# Designing a nanobody against an SMI1/KNR4 family protein

The target, an SMI1/KNR4 family protein from Pseudomonadota: MNIKSISGVAEINKGATQNELISLEVQLGNSIPSEYRTLLENANGFALKNGLIVYPTAEIFERNETFEVTEYAPGYLAIGDDSGGRAILISIEGNGVYLVDQGSMDPDEFELLSPTLSDWILQGCKLV

The starting nanobody binder, numbered sequentially along its chain: EVQLVESGGGVVQPGGSLRLSCAASGFTFSNFRMSWVRQAPGKGPEWVSSILGSGALTLYADSVKGRFTISRDNSKNTLYLQMNSLRPEDTALYYCAKEVDYQRVEDGYSSQGTLVTVSS

Modelled complex:
């Protein structure tokens, strides 16, 4: 995954260590999808100038608790937000990158952003 | 009651350094994005820098990138701004803000701010 080539990058952290990834998976009680693990290994959090934030490992558990993802959208994981009240989700066991209103966190309202995380990154993390 | 109290401002020559502090109380500090915002005389507020709750991601306005460093100590409920290579255009009243979008300045709780004056 080549995050540095995305148009409008504001900040890119260095990649997550294996200890950081293990700690995240312990906190979540699940393994994370392999594409998401690869993303975090390349950049442990990044931001675009348009307000998109993809969370570093240190934020992921707390953000998912705050959005109540386990309660309202079981089987999904919030990996970022648009800084404007919408969360970016992935399926833990499926595919797809989704956008949803943080206040509802309603699977019936999910908008598909991309069929896979790799494709979403390749296309520049579009929010439409 | 949410309180944010800034300190560390002063008068400094161009090229100098200052470190601002913001003491926070009345909320779970570590759960919130924090920002520094400045307002120069006769101008509107300008976003300077933001930091996520854990401190693991930081963002800067282009005008301060490479010169300013935002940080936080969640055990002390304190936000910091290290300002190096100061320029006269950095002269402003500086305040911290809770949960401000780095592109918008919406939520500052009460703050007198701390004045930074850069002059030769």
């Amino acid at each position: 995954m080549n995050i540095k080539s995305i148009s409008g990058v504001a900040e890119i952290n260095k990649g997550a260590t294996q200890n950081e990834l293990i700690s995240l998976e312990v906190q979540l009680g699940n393994s994370i999808p392999s594409e998401y693990r690869t993303l975090l290994e390349n950049a442990n959090g990044f931001a675009l100038k348009n307000g998109l934030i993809v969370y570093p490992t240190a934020e992921i558990f707390e953000r998912n608790e705050t959005f109540e993802v386990t309660e309202y959208a079981p089987g999904y994981l919030a990996i970022g937000d648009d800084s404007g009240g919408r969360a970016i989700l992935i399926s833990i066991e499926g595919n797809g990158v989704y956008l949803v209103d943080q206040g509802s966190m309603d699977p019936d309202e999910f908008e598909l952003l991309s069929p896979t995380l790799s494709d979403w990154i390749l296309q520049g993390c579009k929010l439409v | 009651e949410v309180q944010l109290v800034e300190s560390g401002g002063g008068v400094v020559q161009p090229g100098g350094s200052l470190r601002l502090s913001c003491a926070a109380s009345g909320f779970t500090f570590s759960n919130f994005r924090m920002s520094w915002v400045r307002q120069a005389p006769g101008k509107g507020p300008e976003w300077v820098s933001s930091i996520l709750g854990s401190g693991a991601l930081t963002l800067y306005a282009d005008s301060v990138k490479g010169r300013f460093t935002i940080s936080r100590d969640n055990s002390k409920n304190t936000l910091y701004l290290q300002m190096n290579s100061l320029r006269p255009e950095d002269t402003a009243l500086y305040y911290c803000a809770k949960e401000v979008d780095y592109q918008r300045v919406e939520d500052g709780y009460s703050s007198q701010g701390t004045l930074v004056t850069v002059s030769s």

All structures and binding outcomes here are computed predictions, not laboratory measurements.

1. Problem: The binder's T58 only grazes the target's E11. Will the target be bound less tightly after T58K? Solution: No, equally tightly, according to the prediction. K58 also just brushes E11, so its positive charge probably sits too far from the acid to help. The starting design remains the running best.

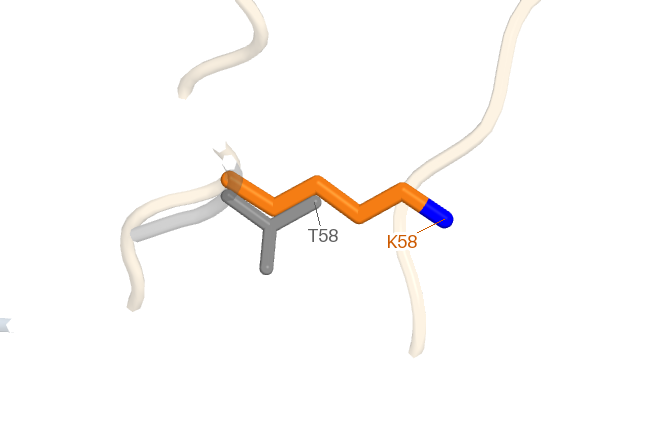
T58K, with the old side chain gray and the new one orange; target residues, blue in other close-ups, are too distant to be drawn. Dashes in these pictures mark polar contacts in a single prediction; the text counts only contacts that most of the models share.

2. Problem: The binder's A56 rests on target P56 and hydrogen-bonds through its backbone to target N13, while its Y102 lies against target K49. Does the binder bind the target better with A56I+Y102R? Solution: Yes, better, in the model. I56 packs against both N13 and P56. R102 hydrogen-bonds to the target backbone at K49 and S83 and touches G51, and binder T58 gains a backbone hydrogen bond to target E11. Fuller packing and added polar contacts may both help, but their effects cannot be separated. Both changes are carried forward.

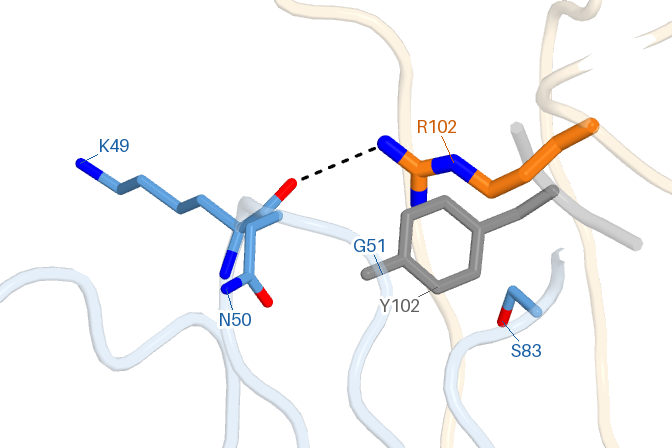
Y102R near target K49, N50, G51 and S83, with the old binder laid onto the new pose.

3. Problem: In the running best, I56 lies against target N13 and P56, and T58 hydrogen-bonds to target E11. Does the I56S+T58K variant hold on to the target more tightly? Solution: Seemingly not; its predicted grip loosens. S56 makes the contacts that alanine made, K58 scarcely reaches E11, and binder L57 loses its packing on target E11 and G45. T58K was neutral earlier, but here it removes hydrogen bonding, so either change could be responsible. Neither is kept.

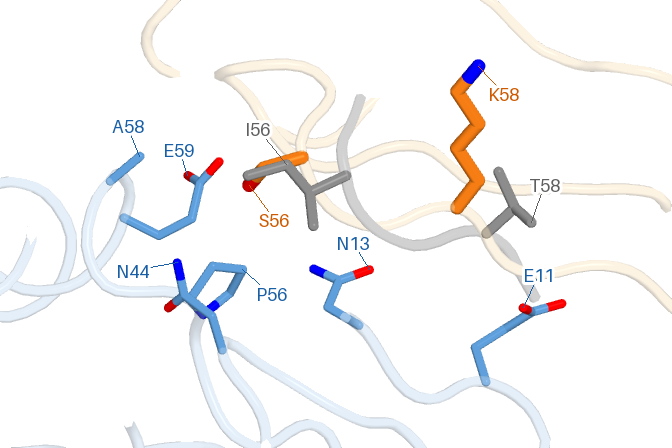
I56S+T58K, shown with target E11, N13, P56 and E59.

4. Problem: The binder's V105 has no lasting contact with the target. Will the target be bound less tightly after V105G? Solution: No, more tightly, the model predicts. G105 makes no lasting contact either, but other residues rearrange. Binder F32 meets target T66, binder R102 trades its hydrogen bond to the backbone of target K49 for one to G85, and binder T58 loses its backbone bond to target E11. The benefit seems indirect, perhaps because flexible glycine lets the loop settle differently. V105G joins the running best.

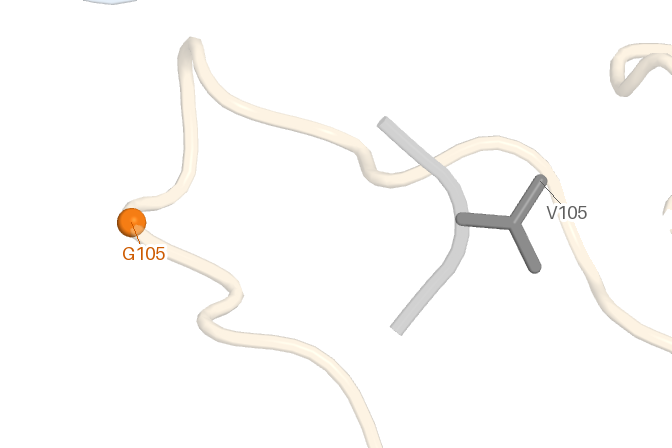
V105G, with the old binder laid onto the new pose and no target residue near enough to draw.

5. Problem: The binder's S54 sits against target E59, hydrogen-bonding to it through both backbone and side chain. Does the binder bind the target better with S54H? Solution: No, predicted binding is worse. H54 keeps those bonds and reaches target E62, but binder L52 and L57 come away from target P56 and G45, respectively, and binder R33 loses its hydrogen bond to target S83. The larger ring probably disturbs the fit of other residues. S54 stays.

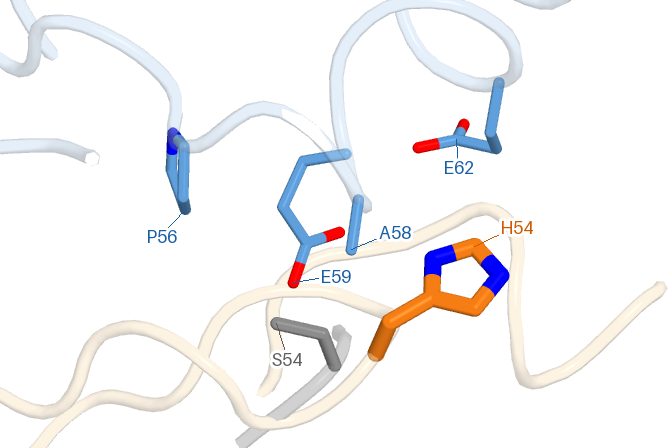
S54H beside target P56, A58, E59 and E62.

6. Problem: The binder's Q103 now leans on target F67 and G103. Does the Q103R variant hold on to the target more tightly? Solution: Seemingly yes, as modelled. R103 lies along target F67, E68 and Y72, forms a salt bridge with E68, and hydrogen-bonds to the target backbone at G103 and S104. Arginine appears to suit this mixed site, offering a long chain to the aromatic rings and a positive tip to the acid and backbone carbonyls. Q103R is carried forward.

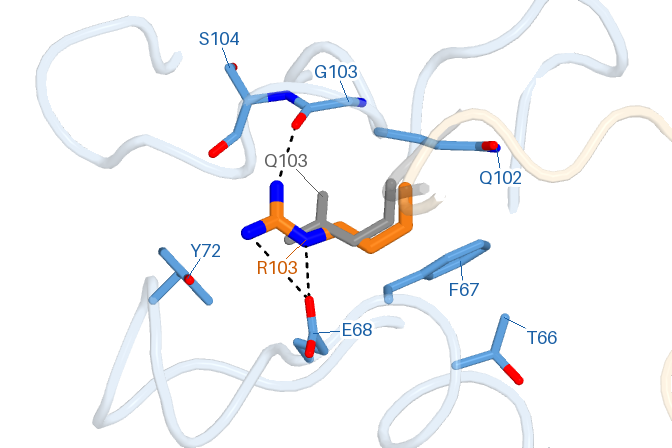
Q103R among target F67, E68, Y72, G103 and S104.

7. Problem: In the running best, T58 again makes only glancing contact with target E11. Will the target be bound less tightly after T58Y? Solution: Yes, less tightly, by the prediction. Y58 engages E11 no more than threonine does, while binder L52 loses its packing on target P56 and binder I56 on target N13. The ring seems to unsettle nearby residues without adding anything of its own. The change is dropped.

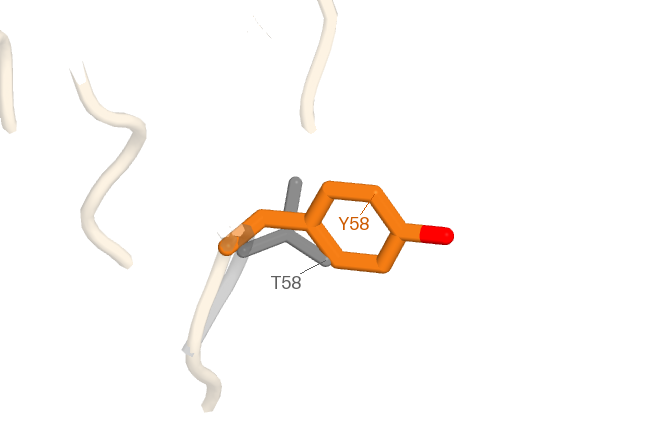
T58Y, with no target residue close enough to appear.

8. Problem: The binder's E99 forms a salt bridge with target R63 but also sits near the like-charged target D81. Does the binder bind the target better with E99Y? Solution: No, computed binding is far worse. Y99 touches target S83, but the bridge to R63 is gone, as are the bridge from binder R104 to target E68 and the hydrogen bond from binder R102 to target G85. The binder's own D101 pairs with R63 instead, apparently without making up the loss. E99 is retained, and probably helps position the loop that follows it.

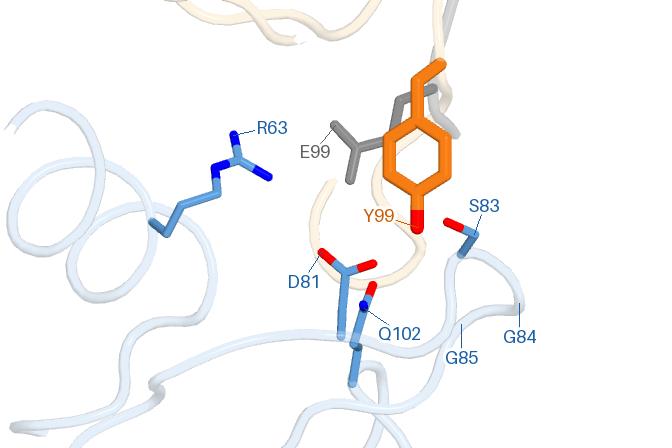
E99Y with target R63, D81, S83 and G85.

9. Problem: The binder's T58 skims target E11, while its R104 forms a salt bridge with target E68 and hydrogen-bonds to the backbone of target T66. Does the T58R+R104Y variant hold on to the target more tightly? Solution: Seemingly not; its modelled grip loosens greatly. R58 still hardly meets E11. Y104 touches and hydrogen-bonds to E68 but cannot pair charges with it, and binder R102 loses its bonds to target G85 and D101. Lost charge pairing is a plausible cause, although T58R may contribute. Both changes are discarded.

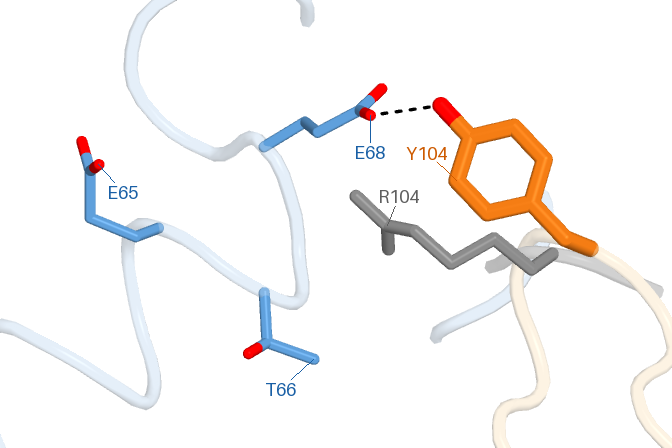
R104Y next to target E65, T66 and E68.

10. Problem: The binder's I56 rests on target N13 and P56. Its R102 touches target G85 and Q102, hydrogen-bonds to the G85 backbone and forms a salt bridge with target D101. Will the target be bound less tightly after I56L+R102L? Solution: Yes, less tightly, in the model. L56 keeps P56 but exchanges packing on N13 for a backbone hydrogen bond. L102 preserves arginine's packing without its polar bonds. That loss may explain the result, though neither change is tested alone. The running best stands.

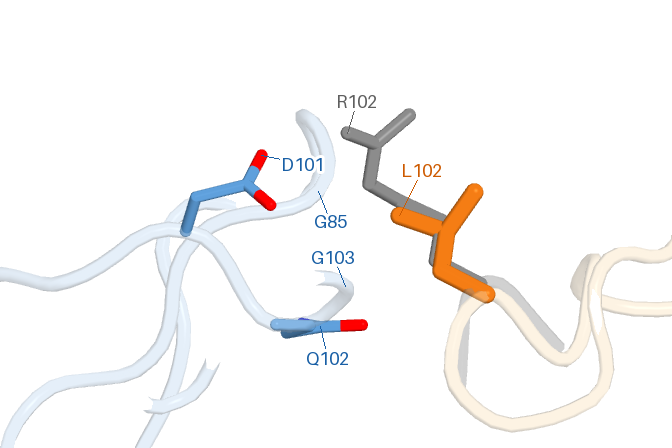
R102L with target G85, D101, Q102 and G103.

11. Problem: The binder's S54 offers both its hydroxyl and its backbone to target E59. Does the binder bind the target better with S54L? Solution: No, it is predicted to bind far worse. L54 still touches E59 and keeps the backbone bond, but its side chain cannot hydrogen-bond. As with histidine, binder L52 leaves target P56 and binder R33 lets go of target S83. Bulk probably hurts in both variants, and placing a nonpolar group against the acid may explain the larger penalty here. Serine is kept.

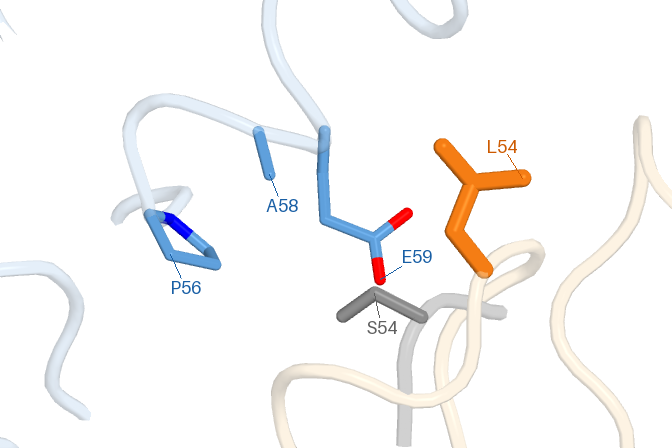
S54L beside target P56, A58 and E59.

12. Problem: The binder's L52 nestles against target I53, P56 and E59. Does the L52N variant hold on to the target more tightly? Solution: Seemingly not; its predicted grip is much looser. N52 touches and hydrogen-bonds to E59 but no longer reaches I53 or P56. Covering this small hydrophobic patch appears to be worth much more than another polar bond. L52 stays.

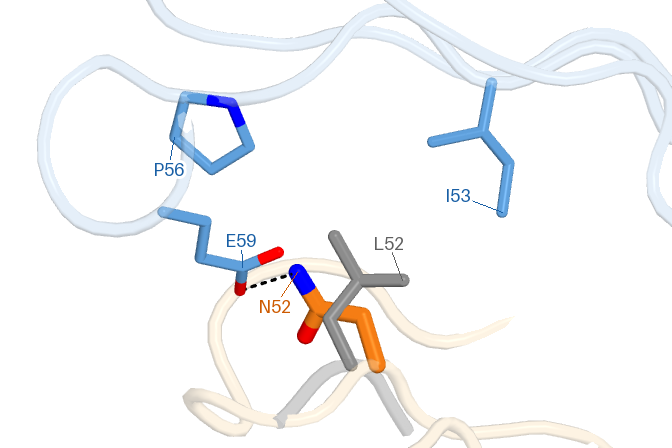
L52N facing target I53, P56 and E59.

13. Problem: The binder's R104 reaches the backbone of target T66 and pairs with target E68. Will the target be bound less tightly after R104N? Solution: Yes, weaker binding is expected. N104 has no persistent target contact, presumably because it is short and uncharged. Binder R103 picks up contacts with target Q102 and G103, but they do not seem to compensate. This lone change supports a role for R104 itself, which remains in place.

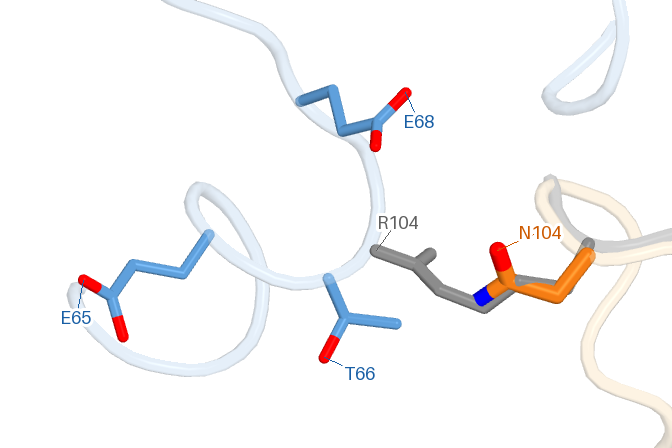
R104N near target E65, T66 and E68.

14. Problem: The binder's N31 lies on target E62 and hydrogen-bonds through its backbone to target R63, while its G53 just brushes target E59. Does the binder bind the target better with N31G+G53S? Solution: No, far worse, according to the model. G31 keeps the backbone bond but loses E62, and S53 adds a hydrogen bond to E59. Farther away, binder R104 loses its salt bridge with target E68. These losses may outweigh the gains, but the contacts do not reveal which change is responsible. Neither is adopted.

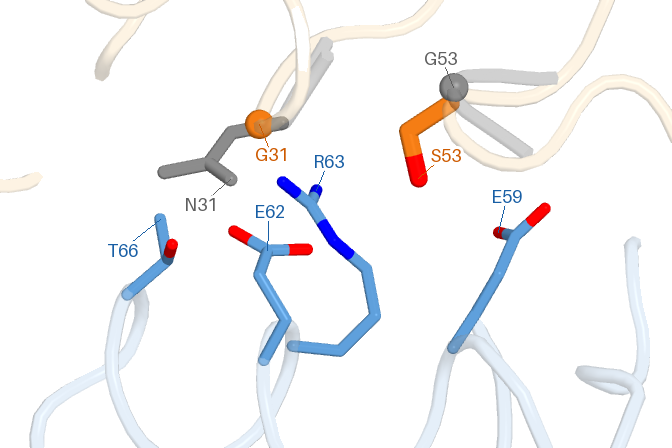
N31G+G53S with target E59, E62, R63 and T66.

15. Problem: The binder's L59 sits against target A47. Does the L59F variant hold on to the target more tightly? Solution: Seemingly not; its computed grip loosens. F59 keeps A47 and also reaches target I53, while binder R33 loses its hydrogen bond to target S83. The ring may nudge the interface out of alignment, although the contacts give only a partial explanation. Leucine is retained.

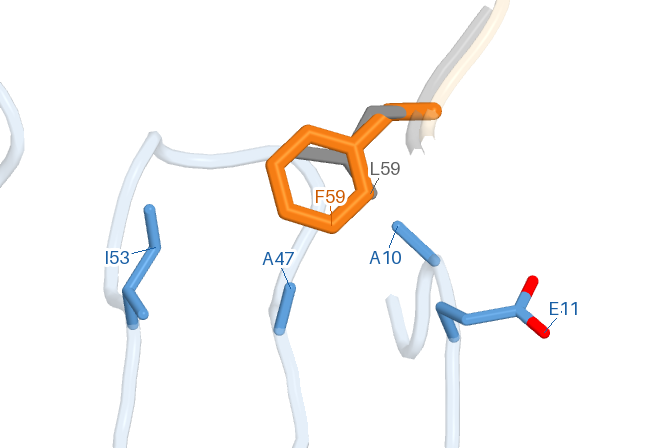
L59F among target A10, E11, A47 and I53.

16. Problem: The binder's N31 contacts target E62 and R63, and its R102 engages target G85, D101 and Q102. Will the target be bound less tightly after N31R+R102G? Solution: Yes, far less tightly, the model suggests. R31 adds a salt bridge with E62 and a hydrogen bond to target T66. G102 makes backbone hydrogen bonds to target Q102 and G103 but gives up G85 and D101, and binder R104 loses its bond to T66. Removing the arginine at 102 may cost more than R31 supplies, though R31 could itself be harmful. The running best is unchanged.

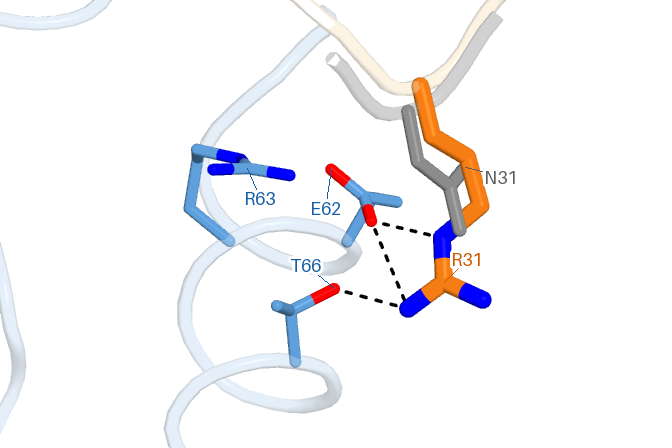
N31R beside target E62, R63 and T66.

17. Problem: The binder's R102 bonds to target G85 and D101, and its R103 spans target F67, E68, Y72, G103 and S104. Does the binder bind the target better with R102Y+R103P? Solution: No, predicted binding is much worse. Y102 rests on target G85 and Q102, and P103 on F67 and E68, but the salt bridges and hydrogen bonds of both arginines vanish. Packing alone seems a poor substitute, and proline may also constrain the loop, though the two changes cannot be judged separately. Both are set aside.

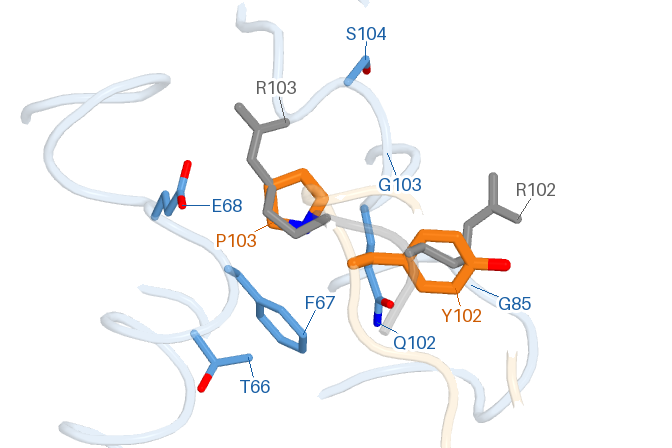
R102Y+R103P with target F67, E68, G85, Q102, G103 and S104.

The overall best design is variant 6, which carries A56I+Y102R+Q103R+V105G and is predicted to bind far better than the start, with a confidently modelled interface.

Its sequence: EVQLVESGGGVVQPGGSLRLSCAASGFTFSNFRMSWVRQAPGKGPEWVSSILGSGILTLYADSVKGRFTISRDNSKNTLYLQMNSLRPEDTALYYCAKEVDRRRGEDGYSSQGTLVTVSS

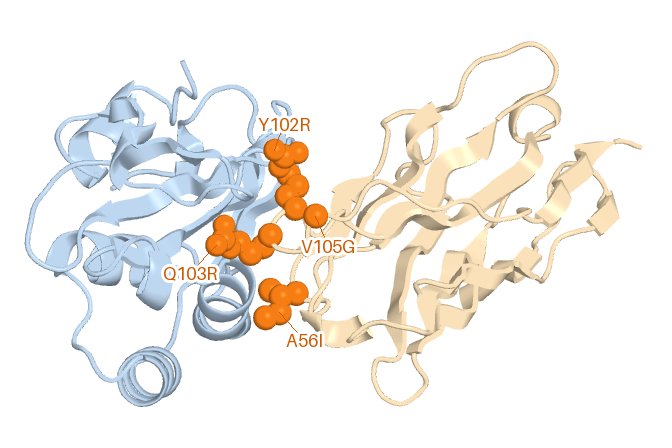
The whole final complex, with the target pale blue, the binder pale orange and side chains that differ from the start as orange spheres.

Against this target, the predictions favor arginines at binder positions 102 to 104, where long, positive side chains reach target D101, E68 and nearby backbone carbonyls. Single changes support R103 and R104, whereas the evidence for R102 comes only from paired changes. Flanking them, the binder does best with an acid at 99, facing target R63, and with glycine rather than valine at 105.

Elsewhere, the predictions favor moderately sized hydrophobic side chains: binder L52 on target I53 and P56, binder L59 on target A47 and, less certainly, binder I56 on target N13 and P56. A small hydrogen-bond donor suits binder position 54, opposite target E59. The binder's N31, F32, R33 and L57 also carry contacts, including the R33 salt bridge with target D81, but none is tested alone. The predictions argue against extra bulk at binder positions 54 and 59, an aromatic ring at 58, a polar replacement at 52, and giving up the salt bridges at 99 and 102 to 104 in exchange for packing.